# Designing a minibinder for a CinA C-terminal domain

The target is a CinA C-terminal domain-containing protein from Mycobacteriales. Its site combines a largely hydrophobic helical surface with neighbouring loops that offer exposed backbone. The binder is a 63-residue minibinder with two helices. All structures and outcomes here are model predictions, untested by experiment.

Target sequence: MARLLAARVVDVLGERSETVAFCESLTAGLASATLADIPGASRVLKGGFVTYATESKASVAGVPADVLATEGPVAASTAEAMAGGVREAFGSTFGVSLTGVAGPEPQDGHPVGEVFVAVSGPRGCVAKPASMGEIVEVLGSVGGSFSQIKIGSEDTVGLSGSRAEIRLQSVIVAYSRLLQAVG

Starting design: SLEEILEIMGILARDAHKYERKARETSDPEERARYERKYRIARNLFGIVFRIFLREFEREARQ

Predicted starting complex, target first:
């Protein structure tokens, strides 16, 4: 599943001569690595950061210290700053960030499955929580004829599953939102 | 079928949204606890069905 979306990202960005960089916390390089598996990825993937520890979001990705102090590592504002920071550092067309709680334990009052994904690009930055409904819509669109499955705009925020499945769902959301931002 | 599995995921996602909202809106602690439990059930089942979808997707891709 993620590989099909990764291949689509490489094709679409490659045709447009556009590039991406990832700032990854909970996914720890999974988004970058999955894209790199695709032949031709070197034309579109500029690089990325793994800002796994909270402090590294400031020191490496340039997240403002006051944002981290007030909003913490799992927030829309933090995800926005991470995406902007990696985009600037690599000079890519898009920067994509992933930060959240893969589990099995909650983190600082954030439940397992709370994940923010941001896409920063030429038209601005969109940073919002990932949701189970969003996963259903993405899987439907990749699967073809059942793309008619719709989830309302007031989706329950959050992803669900094991640690590995939440990390995988996060990557699926990141690629889907990147594709939406391109076109 | 993949379509049926995905439809189940859609139902679970809508149920999770519904029960989370109801839990936020109720003032009765016992009623809130019941909605919170229903939310957790729907959410956990979504994760299980997601895994099933991935396995079935890969199986069909291999023929």
């Amino acid at each position: 599943m993620a590989r099909l979306l990764a291949a689509r990202v490489v094709d679409v960005l490659g045709e447009r001569s556009e590039t991406v960089a990832f700032c990854e916390s909970l996914t720890a390089g999974l988004a970058s690595a999955t894209l790199a598996d695709i032949p031709g990825a070197s034309r579109v993937l500029k690089g990325g950061f793994v800002t796994y520890a909270t402090e590294s979001k400031a020191s490496v990705a340039g997240v403002p210290a006051d944002v981290l102090a007030t909003e913490g590592p799992v927030a829309a504002s933090t995800a926005e700053a991470m995406a902007g920071g990696v985009r600037e550092a690599f000079g890519s067309t898009f920067g994509v960030s992933l930060t959240g709680v893969a589990g099995p334990e909650p983190q600082d009052g954030h439940p397992v499955g709370e994940v923010f994904v941001a896409v920063s690009g030429p038209r601005g930055c969109v940073a919002k929580p990932a949701s189970m409904g969003e996963i259903v819509e993405v899987l439907g669109s990749v699967g073809g004829s059942f793309s008619q499955i719709k989830i309302g705009s007031e989706d329950t925020v959050g992803l669900s599953g094991s640690r590995a499945e939440i990390r995988l769902q996060s990557v699926i959301v990141a690629y889907s939102r990147l594709l939406q931002a391109v076109g | 079928s993949l379509e049926e599995i995905l439809e189940i995921m859609g139902i679970l996602a809508r149920d999770a949204h519904k029960y989370e909202r109801k839990a936020r809106e109720t003032s009765d602690p016992e009623e809130r606890a019941r909605y919170e439990r229903k939310y957790r059930i729907a959410r956990n089942l979504f994760g299980i069905v997601f895994r099933i979808f991935l396995r079935e997707f890969e199986r069909e891709a291999r023929q």

## Helix 2 and the hydrophobic surface

Under E7D, M9F and F50L, the interface is predicted to become much weaker. In the starting design, binder F50 lies among target I135, L139, E165, L168, Q169 and I172, while binder M9 meets target L139. The mutant cannot be placed reliably, so its contacts offer no explanation.

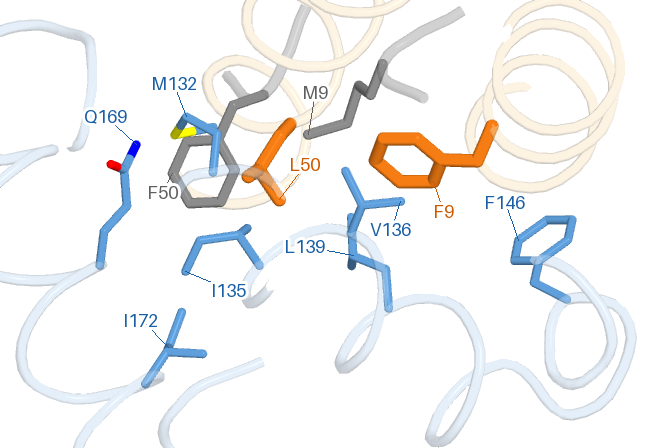
F50L and M9F near target I135, L139 and Q169, with old side chains gray, new ones orange and target residues blue. Only one of the repeated predictions is pictured each time, with dashes for its possible hydrogen bonds; only those that persist from model to model count as bonds in the text.

Once F50L, R51F and F53W are in the sequence, expected affinity is far lower. The smaller L50 retains only target Q169, and F51 cannot form arginine's salt bridge with target E165. W53 adds target G143, apparently too little to compensate.

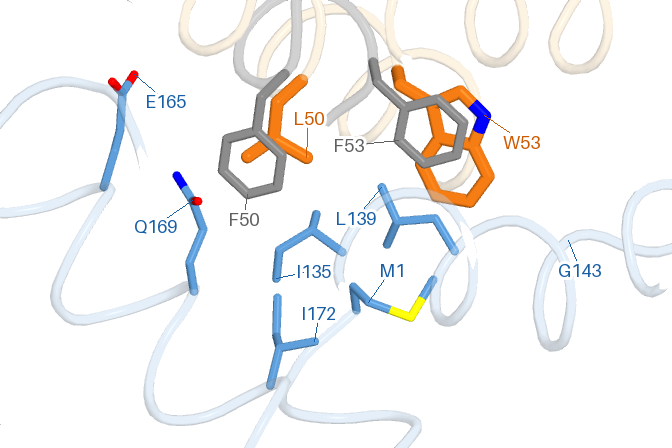
F50L and F53W near target M1, L139 and Q169.

Together, E3L, R14L, F50Y and F53W greatly reduce predicted affinity. No dependable binding mode emerges. Tyrosine's hydroxyl may suit the largely nonpolar surroundings of binder F50 poorly, but any of the substitutions could be responsible.

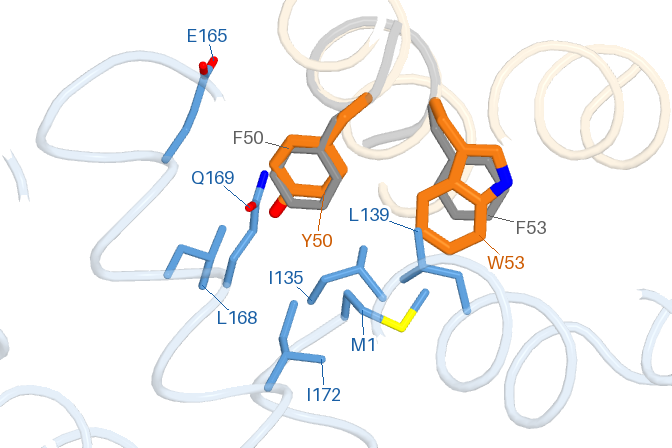
F50Y and F53W overlaid on the starting pose, near target M1, I135 and L139.

## Helix 1 and the adjoining loops

Under G10A, A13V and G47A, the modelled interface becomes stronger. V13 keeps alanine's contact with target M132 and adds G133, while both new alanines only graze the target. Binder R43 gains a hydrogen bond to the backbone of target G158, although binder F50 loses target I172. Valine may fill space better, and replacing glycines may steady the helices. This mutant becomes the best design so far.

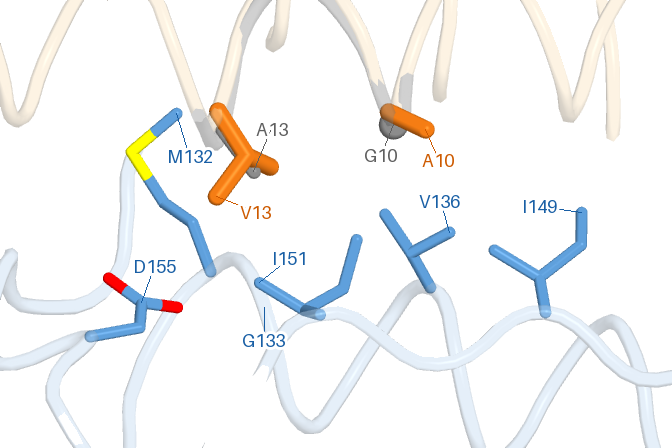
A13V and G10A near target M132, G133, V136 and I151.

With L6F, A10W and R43H added, predicted affinity is much lower. Both aromatics make new contacts around target V136, but H43 loses arginine's hydrogen bonds to the backbone of target V112, G158 and L159. Histidine is probably too short to reach them.

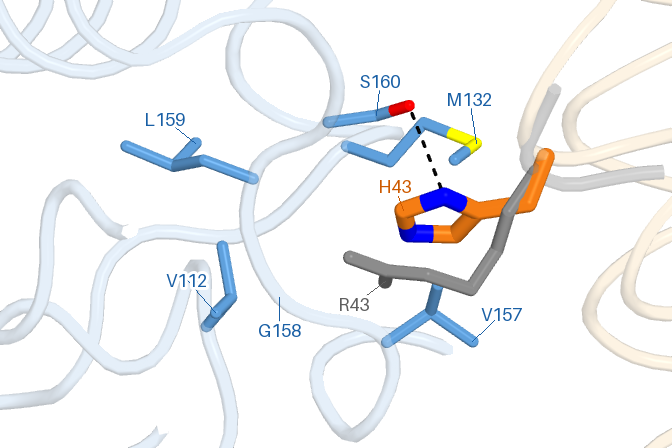
R43H near target V112, G158, L159 and S160.

The E7Q, H17A, E20Q and L54M substitutions enhance computed affinity. Q7 now rests against target I149, M54 settles against target M1, and binder E3 gains a hydrogen bond to the backbone of target S147. A17 gives up histidine's bond to the backbone of target E154, and Q20 remains peripheral. Removing negative charge near the acidic target E154 and D155 may also help. All four carry forward into the best design so far.

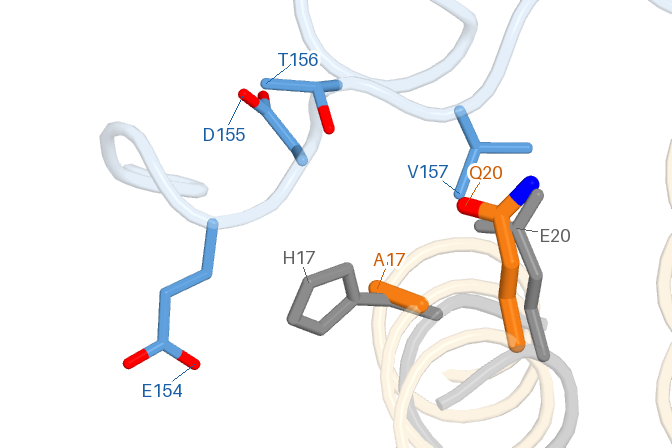
H17A and E20Q near target E154, D155 and V157.

## The rim of the interface

Under L12N, I52A and F53Y, the predicted interface is neither stronger nor weaker. Binder positions 12 and 52 have little contact either way, and Y53 meets target L139 just as phenylalanine does. The mutant is not carried forward.

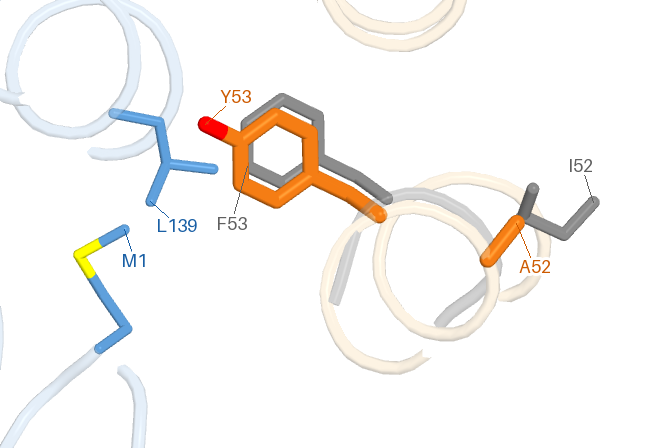
F53Y and I52A, with target M1 and L139.

Once E3R, Q7E, Q20R and R21K are present, expected affinity is about unchanged. R3 still touches target F146 but loses the hydrogen bonds to S147, E7 leaves target I149, and K21 drops the salt bridge to target E154. R20 forms a salt bridge with target D155 and a hydrogen bond to the T156 backbone, perhaps offsetting these losses. The best design so far stands.

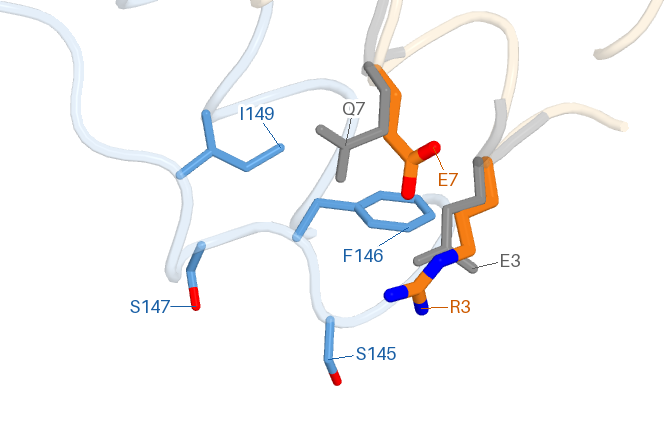
E3R and Q7E near target F146, S147 and I149.

## The middle of the interface

Combining A17Q, R43L, N44T and F46E sharply reduces predicted affinity. The binder adopts a different pose, with none of the new residues in sustained contact. Leucine cannot replace arginine's side-chain hydrogen bonds, and glutamate would bring charge to where binder F46 covers hydrophobic target M132 and V136.

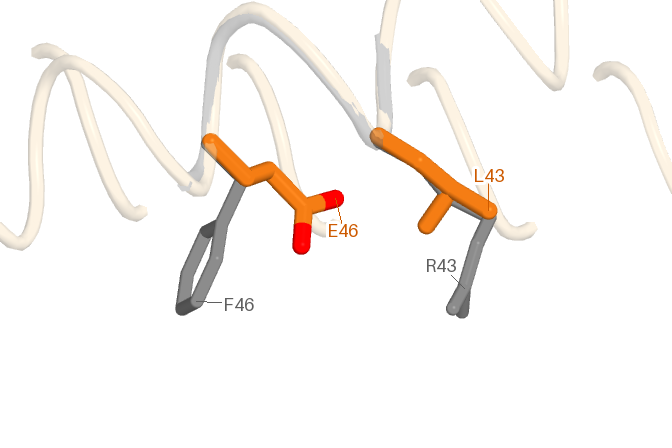
R43L and F46E, with the earlier binder overlaid on the mutant's pose.

Under E3D, L6Y, F50P and F57I, the interface is expected to become far weaker. The mutant has no trustworthy pose. Proline plausibly disrupts helix 2 while removing the ring that covers target I135 and L139, though its effect is not isolated.

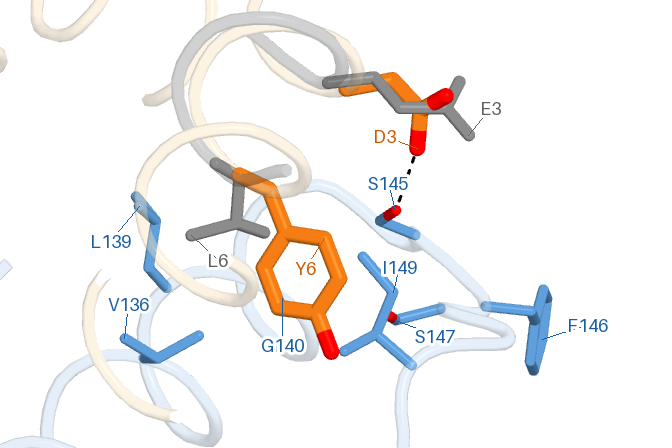
L6Y and E3D near target V136, L139, F146 and S147.

Once L6A, A16N, Y39W and F46Y are introduced, modelled affinity is lower. A6 only brushes the hydrophobic patch that leucine fills, and binder positions 16 and 39 both lose target V157. Y46 gains a hydrogen bond to target Q169 but leaves V136. Binder R43, though unchanged, loses its bonds to target V112, G158 and L159, suggesting that its reach depends on nearby packing.

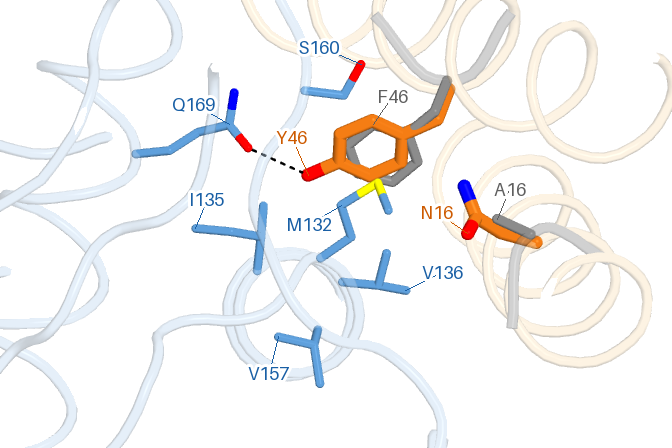
F46Y and A16N near target M132, V136, V157 and Q169.

The M9S, V13S, A17G and F57L substitutions strongly reduce computed affinity. S9 loses target L139 and scarcely reaches V136, while S13 swaps packing against target G133 for a hydrogen bond to its backbone. L57 keeps target M1. Small polar residues probably cover this surface poorly, and glycine may loosen helix 1.

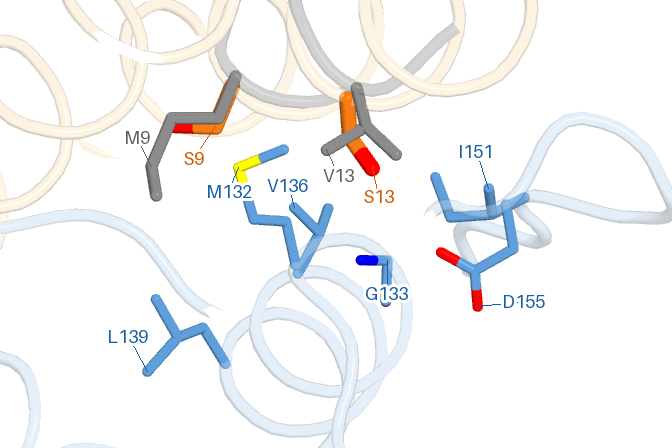
V13S and M9S near target M132, G133, V136 and L139.

Under L6Y, A16Q, R43E and F50W, the predicted interface becomes much weaker. W50 keeps phenylalanine's partners, Q16 stays against target V157, and Y6 adds a hydrogen bond to target Q148. E43, however, loses the backbone bonds, a likely cost because glutamate cannot donate hydrogen bonds to carbonyls. The larger rings may also crowd the interface.

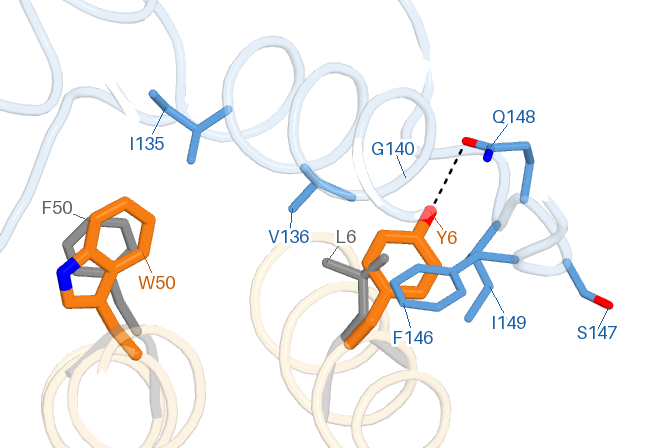
L6Y and F50W near target I135, V136, F146 and Q148.

## Flanking and outward-facing positions

With L2I, R14I and F53I in the sequence, expected affinity is lower. I2 gains target F146 and I53 retains L139, but I14 loses arginine's hydrogen bond to the backbone of target K150. Binder E3 and Q7 also lose contacts along that loop, suggesting a looser hold on it.

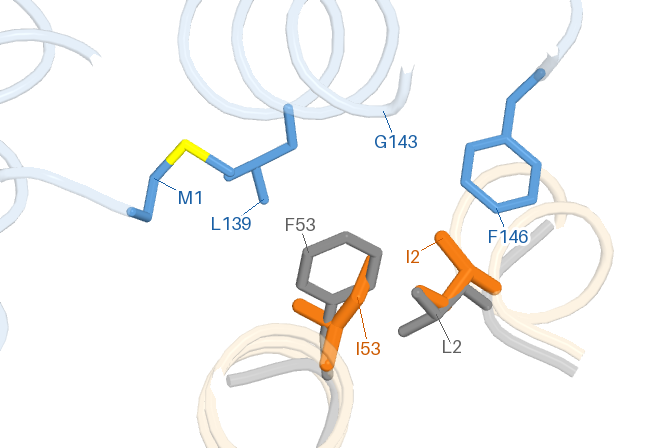
F53I and L2I near target L139 and F146.

Together, Q7E, N44R, F46Y and A47G reduce predicted affinity. Y46 again leaves target V136, E7 withdraws from target I149, and binder positions 44 and 47 lose their light contact with target S160. Q7E also appears in a neutral mutant, making F46Y or the restored glycine likelier causes.

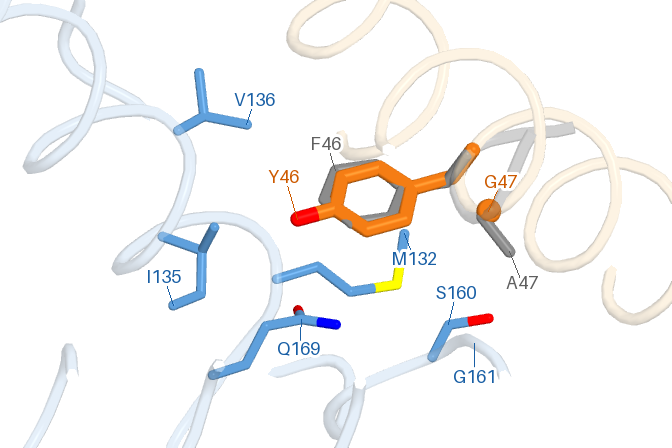
F46Y and A47G near target M132, V136 and S160.

Under S1G, K22L, R32K and I48E, the modelled interface keeps about the same strength. None of these binder positions holds a lasting target contact before or after, which probably explains the tolerance. The mutant is not adopted.

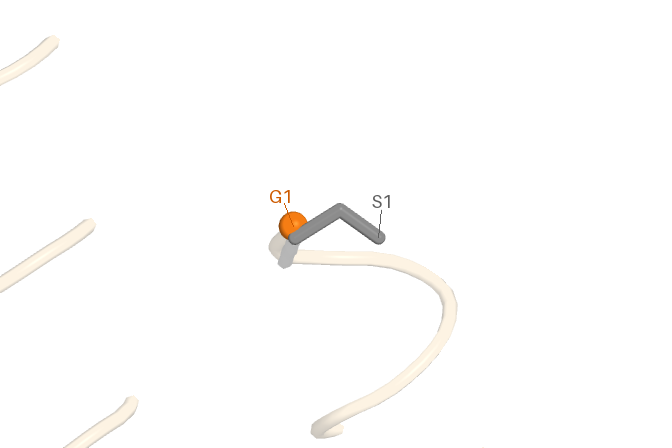
S1G, with no target residue close enough to show.

## What the target wants from a binder

The best design overall carries G10A, A13V, G47A, E7Q, H17A, E20Q and L54M. It is predicted to bind more strongly than the starting design, with a confidently modelled interface.

Final design: SLEEILQIMAILVRDAAKYQRKARETSDPEERARYERKYRIARNLFAIVFRIFMREFEREARQ

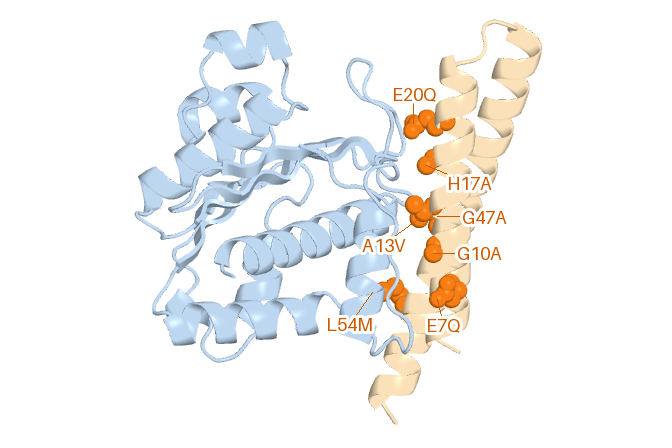
The final complex, with the target pale blue, the binder pale orange and substituted side chains as orange spheres.

Every mutant combines substitutions, so individual preferences are inferences. The predictions favor phenylalanine at binder positions 46 and 50, covering target M132, I135, V136 and L139. Medium-sized hydrophobic residues suit helix 1 (L6, M9 and V13), while binder M54 and F57 cover target M1. Alanine looks suitable at binder positions 10 and 47.

For the loops, the predictions favor long hydrogen-bond donors: binder R43 for the backbone of target V112, G158 and L159, and binder R14 for that of target K150. Binder R51 supplies a positive partner for target E165. Rim positions 3, 20 and 21 and the noncontacting positions appear more forgiving, and position 53 tolerates tyrosine.

The predictions argue against replacing binder R43, F46 or F50, shrinking or enlarging binder L6, putting small polar or charged residues on the hydrophobic surface, and introducing glycine or proline within the helices. A new hydrogen bond or a bulkier side chain does not ensure higher predicted affinity when existing contacts are lost.